# A nanobody against ferric-chelate reductase

A phenylalanine stands out at this site on ferric-chelate reductase (NAD(P)H), the target, where it sits in a loop beside an arginine and a lysine. The binder was a 118-residue nanobody. None of the designs was made or assayed, so all structures and binding outcomes are computational predictions.

Target sequence: MDVEAFYKISYGLYIVTSESNGRKCGQIANTVFQLTSKPVQIAVCLNKENDTHNAVKESGAFGVSVLELETPMEFIGRFGFRKSSEFEKFDGVEYKTGKTGVPLVTQHAVAVIEAKVVKECDVGTHTLFVGEAVDAEVLKDAEVLTYADYHLMKKGKTPRTATVYFESK

Starting nanobody: QVQLVETGGGLVQAGGSLRLSCATSGFTLDEAYSGWYRQAPGKERELVASIYSGGDTEYADSVKGRFTISRDNAKNTISLEMNSLKPDDTAVYYCNIVLSILDPKQNWGQGTQVTVSS

Predicted structure:
């Protein structure tokens, strides 16, 4: 088995959010994609150990923020590795409350999508949630952040850009 | 396996300084997200400082300007320099590592006690 084949799968980078019992949860995810267009169905796949997984399972709803290319590493890290209270993670973060009560992070987002869970599939360590979209909004005209771009940022490299890589001009 | 060992805690007078150290092994430190948390008796564990793989840092408001987090990839250590210590800084301090933002398993050390006397 050539494991490098798995690295050829392309992903965006997103914040997946939910709410349960008054507690807001959010995390970084790359396993988000659209399944169908009529009705619009969105899949998210979350590790069972994550607070956000449990919030989605309990509330039956989730938000997806499509991150812009220019999202700072500090902002990604706030949602990516903190196991802090909802107050600390969302304090000072721009978001709106969706129709289902879930937070929709608008800061650094090109678009936000809100969905109600209609199906879930236990895939061992993770649950695959399928949600029917109940709202969606485009917030700005910007390039999206991909998982590949994130890996370049981890190594201190400049993400792809339409305008500037000084050495290549 | 991931291993984290904190050292450098102890008893110190208010206004004093301490340097905490976290020895790391079992992973590549320069690719990890690293942090220091603390837990006072009867309180929840709270973030004190973090350092990202690219070197950027973040601090709790209560410690800004007094504490400095740093990382030495060659020595596999994460440090917390604590200055102008206050009795309210008394807590068990924990080193924290997250290897992947997609499956953010929290890796914790055993903790080191810091006690600040007035």
């Amino acid at each position: 088995m050539d494991v490098e084949a798995f690295y050829k799968i392309s992903y965006g980078l997103y914040i997946v959010t939910s709410e349960s019992n008054g507690r807001k949860c959010g995390q970084i995810a790359n396993t988000v994609f659209q399944l169908t267009s009529k009705p619009v169905q969105i899949a998210v796949c979350l590790n069972k150990e994550n607070d956000t997984h449990n919030a989605v399972k309990e509330s039956g709803a989730f938000g997806v923020s499509v991150l812009e290319l220019e999202t700072p590493m500090e902002f990604i890290g706030r949602f990516g590795f903190r196991k802090s209270s909802e107050f600390e993670k969302f304090d000072g973060v721009e978001y709106k409350t969706g129709k289902t009560g879930v937070p929709l992070v608008t800061q650094h987002a090109v678009a936000v999508i809100e969905a109600k869970v209609v199906k879930e599939c236990d895939v061992g360590t993770h649950t695959l949630f399928v949600g029917e979209a109940v709202d969606a909004e485009v917030l700005k005209d910007a390039e999206v952040l991909t998982y590949a771009d994130y890996h370049l940022m981890k190594k201190g490299k400049t993400p792809r850009t339409a305008t500037v890589y000084f050495e290549s001009k | 396996q991931v291993q984290l060992v904190e050292t450098g805690g102890g008893l110190v007078q208010a206004g004093g300084s301490l340097r905490l150290s976290c020895a790391t092994s079992g992973f590549t430190l320069d690719e990890a997200y690293s942090g220091w948390y603390r837990q006072a008796p009867g309180k929840e564990r709270e973030l004190v400082a973090s350092i990202y793989s690219g070197g950027d840092t973040e601090y709790a408001d209560s410690v800004k300007g007094r504490f400095t987090i740093s990382r030495d990839n060659a020595k596999n250590t994460i440090s917390l320099e604590m200055n102008s210590l206050k009795p309210d800084d008394t807590a068990v301090y924990y080193c924290n590592i997250v290897l992947s933002i997609l499956d953010p398993k929290q890796n914790w050390g055993q903790g080191t006690q810091v006690t600040v006397s007035s």

Residues were numbered sequentially along each chain, without an antibody numbering scheme. Each step changed the reference, meaning the best design up to that point, and was compared with it.

## CDR2 and CDR3 around the target's F81

The S53→P variant's predicted engagement with the target intensified greatly. The starting nanobody could not be placed reliably, whereas P53, in CDR2, lay against target M73, F81 and K154. Proline restricts the backbone and offers a nonpolar ring, so it may have both shaped the loop and suited this hydrophobic patch. The variant became the reference.

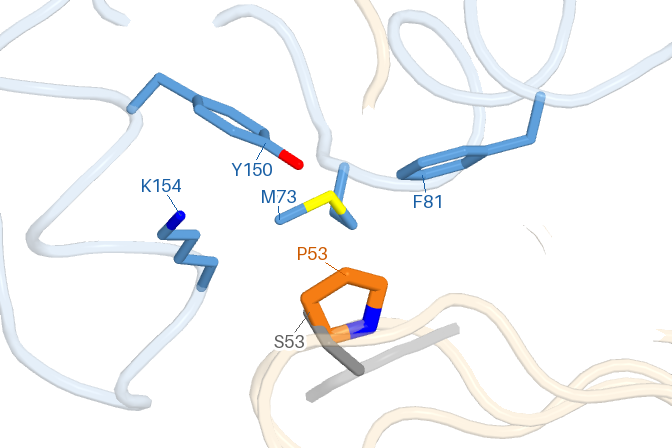
S53→P is shown with target M73, F81, Y150 and K154; in all close-ups the old side chain is gray, the new one orange and the target's residues blue. Dashes in these pictures mark polar contacts in a single prediction; the description keeps to bonds found in a majority of the models.

The next change, Y52→R in CDR2, destabilized the modelled complex. Tyrosine had rested against target M73, E74 and F81. Arginine kept the first two but lost F81, and binder P53 lost M73. An unfavorable approach between binder D56 and target E74, both acidic, also disappeared, but this apparently did not make up for the lost nonpolar contact. Y52 was retained.

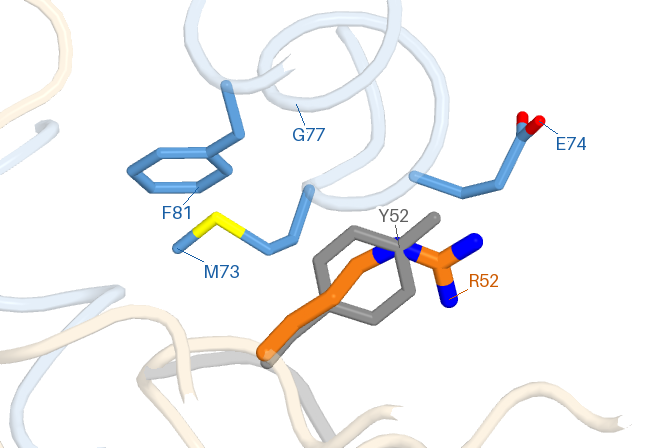
Y52→R is shown with target M73, E74, G77 and F81.

With D56→H in CDR2 and L102→Y in CDR3, the predicted complex seemed more loosely bound. Histidine replaced the charge repulsion with a contact to target E74. Tyrosine kept leucine's contacts with target I28, A29, N30 and Y147, and added L13 and a backbone hydrogen bond to N50. These apparent gains did not explain the result, and neither change was kept.

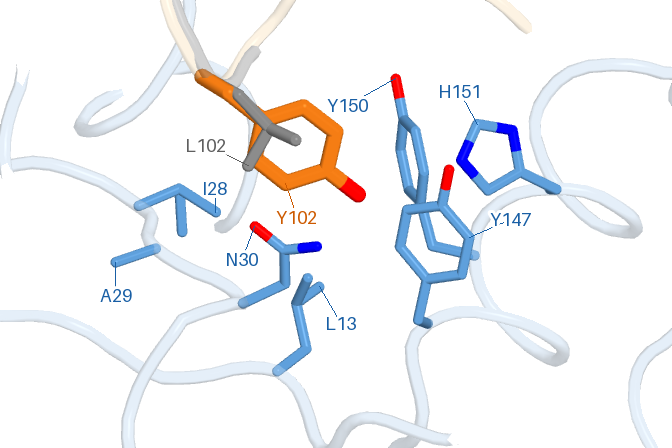
L102→Y is shown with target L13, I28, A29, N30, Y147 and Y150.

For the CDR3 pair S100→P and P104→G, computed affinity was far lower than that of the reference. S100 had grazed target G80 and F81, and P104 had lain against target N50, but the variant could no longer be positioned reliably. Adding a backbone constraint at one position while removing one at another may have reshaped the loop. Both changes were discarded.

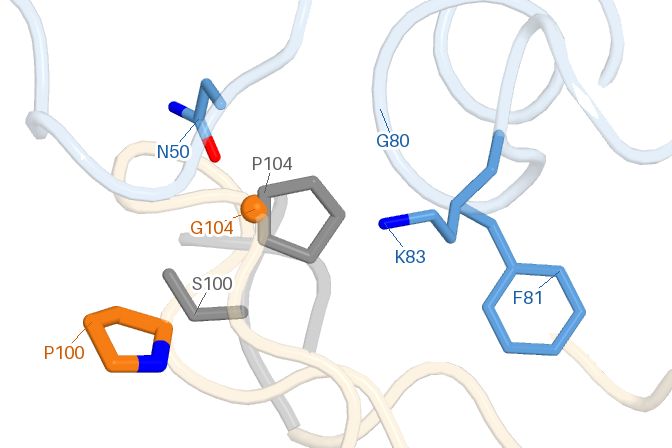
S100→P and P104→G are shown with target N50, G80, F81 and K83.

Together, D30→N in CDR1 and Y52→M in CDR2 seemed to do little to predicted binding. Residue 30 only brushed target K154 in either form. Methionine traded target E74 for G77 while keeping M73 and F81, and the repulsion between binder D56 and target E74 vanished. Unlike arginine, it preserved the F81 contact, suggesting that nonpolar bulk mattered more here than aromaticity. The reference stood.

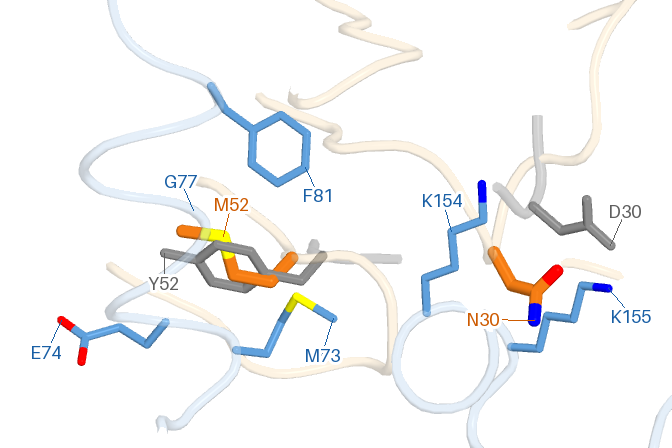
Y52→M and D30→N are shown with target M73, E74, G77, F81 and K154.

## CDR3 and its neighbors on the target

The I101→W variant's engagement with the target faded in the prediction. Isoleucine, in CDR3, had nestled among target L13, I28, I76, G80, F81 and Y150. Tryptophan lost I76 but reached A29, N30 and Y147 and hydrogen-bonded to Y150. Meanwhile binder L102 lost target I28, A29 and N30, so the large ring probably gained its contacts by displacing its neighbor. I101 was retained.

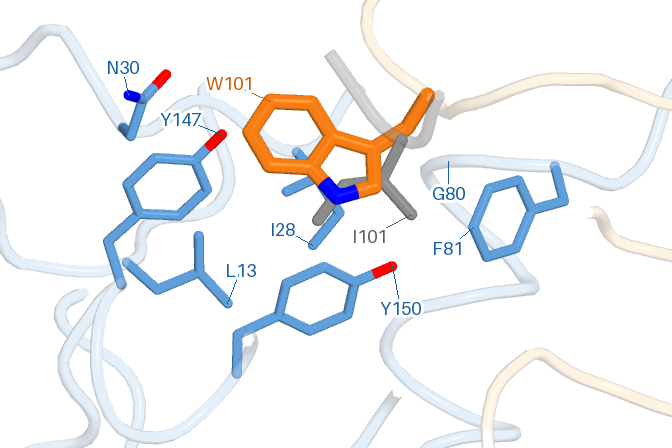
I101→W is shown with target L13, I28, N30, F81, Y147 and Y150.

Combining S100→G and L102→W in CDR3 destabilized the computed complex. Glycine, like serine, made only marginal contact with target G80 and F81. Tryptophan kept target N30 and Y147 and gained a backbone hydrogen bond to N50, but gave up I28 and A29. A poorly fitting ring or a more flexible loop could have been responsible, and the pair was dropped.

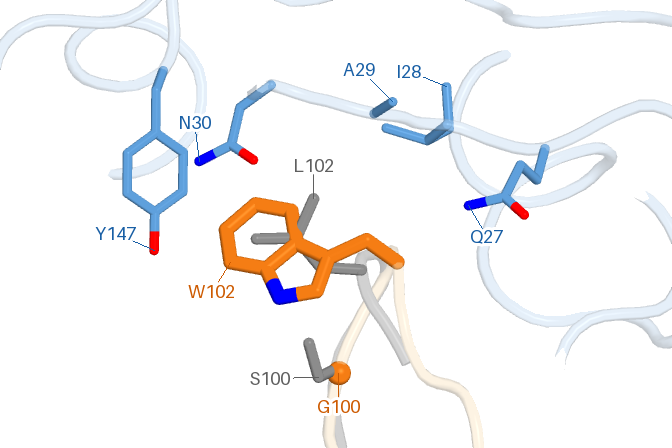
L102→W and S100→G are shown with target I28, A29, N30 and Y147.

With Y52→S in CDR2 and P104→Y in CDR3, the modelled complex seemed much more loosely bound. Serine lost target E74 and F81 and scarcely reached M73. Y104 left target N50 for G80, R82 and K83, hydrogen-bonding to the backbone of the last two. Binder Y33 and S50 gained contacts, but P53 lost target F81 and I101 lost target L13 and I76. The new interactions apparently could not replace the eroded hydrophobic center, and neither change was kept.

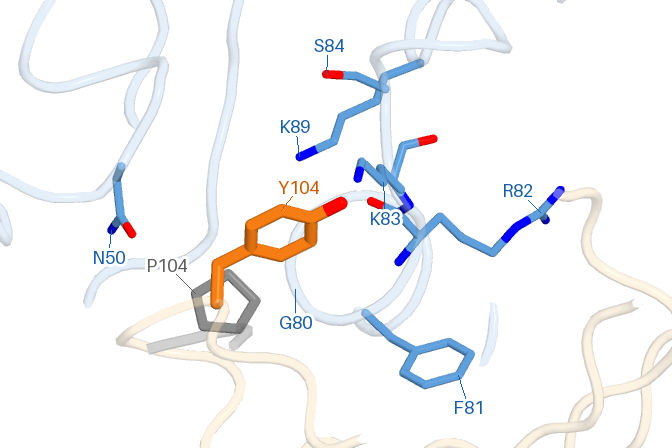
P104→Y is shown with target N50, G80, R82 and K83.

## CDR1 beside the target's K154 and F81

The E31→L variant's predicted affinity was about the same as that of the reference. Glutamate, in CDR1, had formed a salt bridge with target K154 and touched K155, whereas leucine only lay against K154. Exposed salt bridges compete with water and often contribute little, so nonpolar contact with the lysine may have been an even trade. E31 remained.

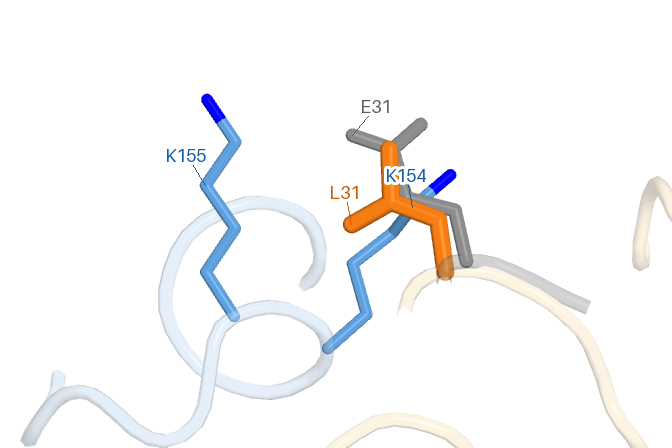
E31→L is shown with target K154 and K155.

The Y33→V change in CDR1 seemed to hurt predicted binding badly. Both side chains touched target F81, but with valine, binder P53 lost F81 and binder L102 lost target I28. New salt bridges from binder E58 to target R78 and R82 did not compensate. The tyrosine's bulk may have held the nanobody in a position that let its other loops fit. Y33 was retained.

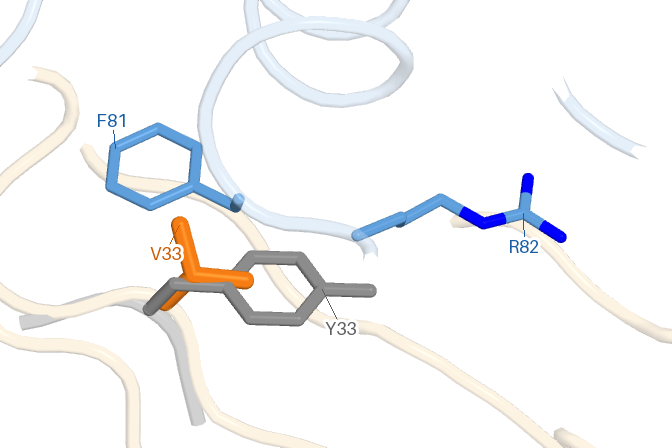
Y33→V is shown with target F81 and R82.

## CDR3 along the target's F81–K83 loop

With V98→W and S100→D in CDR3, predicted engagement with the target intensified. Valine had touched only target F81, while tryptophan extended along F81, R82 and K83, where a broad ring can cover the long stems of basic side chains. Residue 100 remained peripheral, now skimming target F81 and Y147.

Target R82 also gained hydrogen bonds from binder S50 and Y52 and a salt bridge with binder E58, although I101 lost target L13 and I76 and L102 lost target I28. The contacts pointed toward tryptophan, but the two changes were not separated. Both entered the reference.

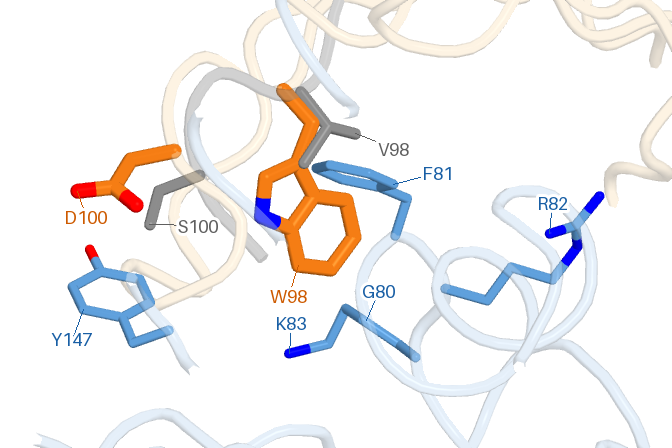
V98→W and S100→D are shown with target G80, F81, R82, K83 and Y147.

## CDR2 between the target's helices

The pairing of G54→W in CDR2 with L102→V in CDR3 destabilized the predicted complex. G54 had shared a backbone-to-backbone hydrogen bond with target K154. Tryptophan lost this bond while contacting target M73, G77, F81, Y150 and K154, and valine kept leucine's contacts with target A29, N30 and Y147. Binder E31 gained interactions with target K154 and K155, but binder L47 and S50 lost target R82, and Y52 lost target M73. The added bulk may have shifted CDR2, and the pair was dropped.

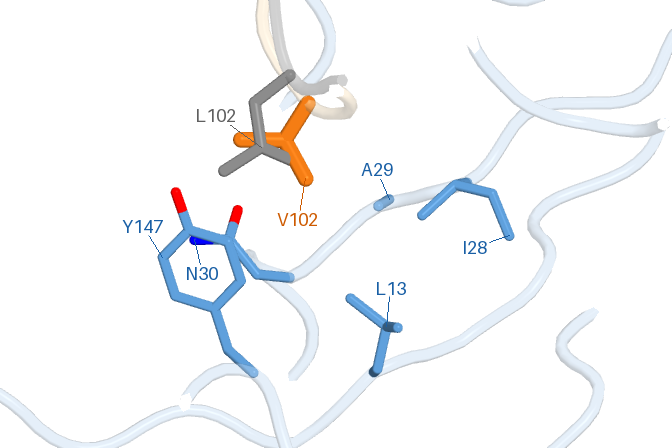
L102→V is shown with target L13, I28, A29, N30 and Y147.

With G54→K alone, the computed complex seemed more loosely bound. The backbone bond to target K154 again disappeared, and lysine only skimmed target M73, M153, K154 and G156. Binder I101 and L102 regained target I76 and I28, respectively, but E31 lost target K155, and L47 and S50 again lost target R82. Both replacements at position 54 suggested that glycine allowed a close backbone approach that large side chains prevented. G54 was retained.

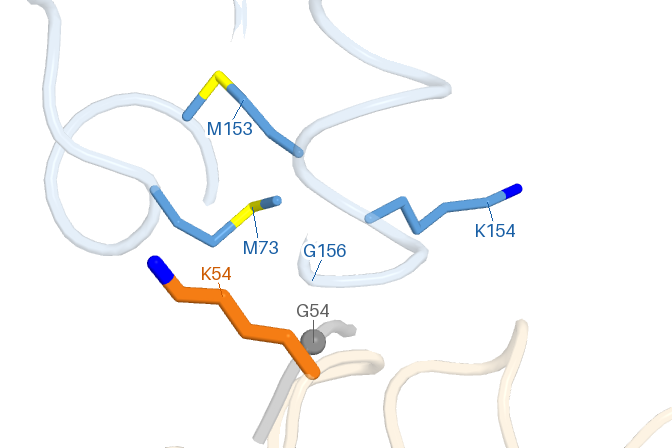
G54→K is shown with target M73, M153, K154 and G156.

The P53→V variant's predicted affinity was far below that of the reference. Valine kept target K154 but lost M73 and F81. The hydrogen bonds from binder G54 to target K154 and from binder S50 to target R82 also broke, and E31 lost target K155. Since valine is nonpolar and similar in size, proline's ring shape and backbone constraint were the likelier source of its advantage. P53 stayed.

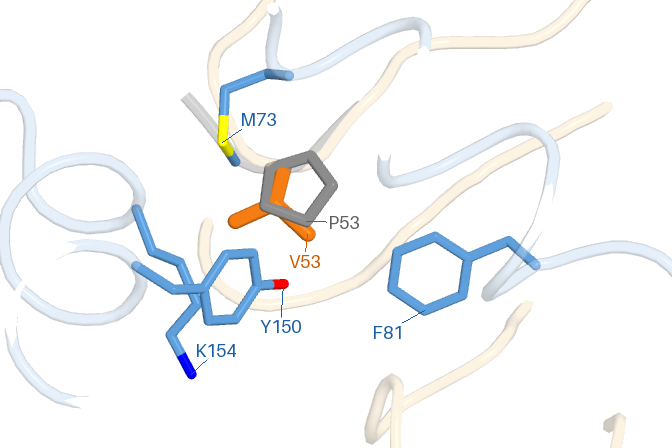
P53→V is shown with target M73, F81, Y150 and K154.

Made together, D56→S in CDR2 and L99→Q in CDR3 seemed to help predicted binding. Serine replaced the repulsion from target E74 with a hydrogen bond, while residue 99 had no persistent target contact in either form. Binder E31 gained a salt bridge with target K154, and binder Q106 a hydrogen bond to target E86. The serine bond offered a plausible explanation, since histidine had removed the repulsion without forming one, but neither change at position 56 was examined alone. Both D56→S and L99→Q were carried forward.

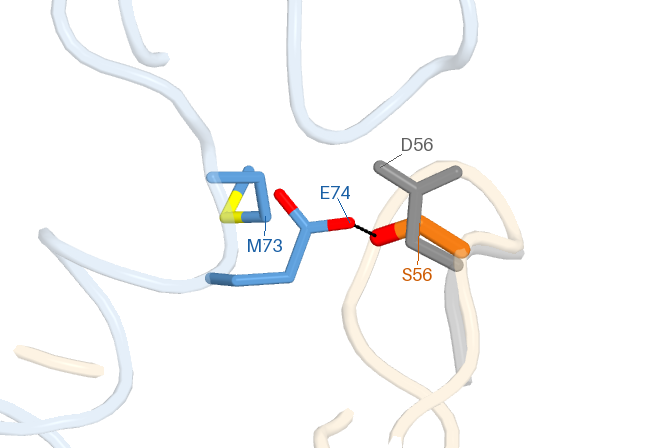
D56→S is shown with target M73 and E74.

## The interface as a whole

The best design carried S53→P, D56→S, V98→W, L99→Q and S100→D. Its predicted binding was far better than that of the starting nanobody, and its interface was modelled with confidence.

Final nanobody: QVQLVETGGGLVQAGGSLRLSCATSGFTLDEAYSGWYRQAPGKERELVASIYPGGSTEYADSVKGRFTISRDNAKNTISLEMNSLKPDDTAVYYCNIWQDILDPKQNWGQGTQVTVSS

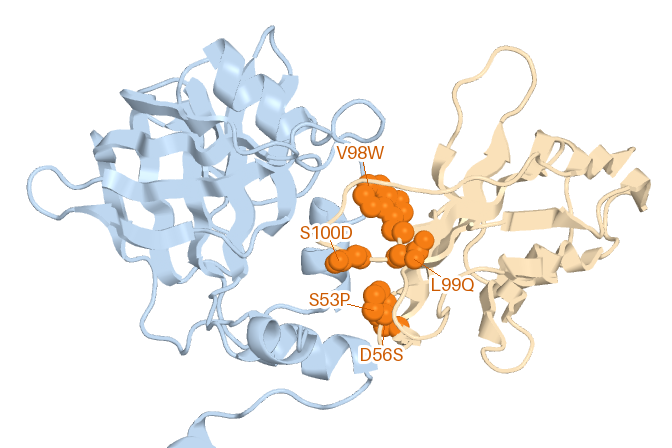
The whole final complex is shown with the target in pale blue, the binder in pale orange and the side chains that differ from the start as orange spheres.

The predictions favored enclosing target F81 with nonpolar side chains: a large ring at binder position 33, tyrosine or perhaps methionine at 52, proline at 53, tryptophan at 98 and isoleucine at 101. Glycine at 54 suited the backbone bond to target K154. At the edges, the favored design met target E74 with a small neutral hydrogen-bond donor at 56, target R82 with the hydroxyls of Y33, S50 and Y52, and target E86 with Q106. Position 31 accepted either glutamate or leucine. L102 and P104 covered the target surface near N30 and N50, and no variant replacing either improved, although each also carried a second change.

The predictions argued against replacing P53, shrinking Y33, placing arginine at 52, or putting large side chains at 54 or 101. Extra contacts and salt bridges generally did not pay when they came at the expense of the fit around target F81 and the backbone bond to target K154.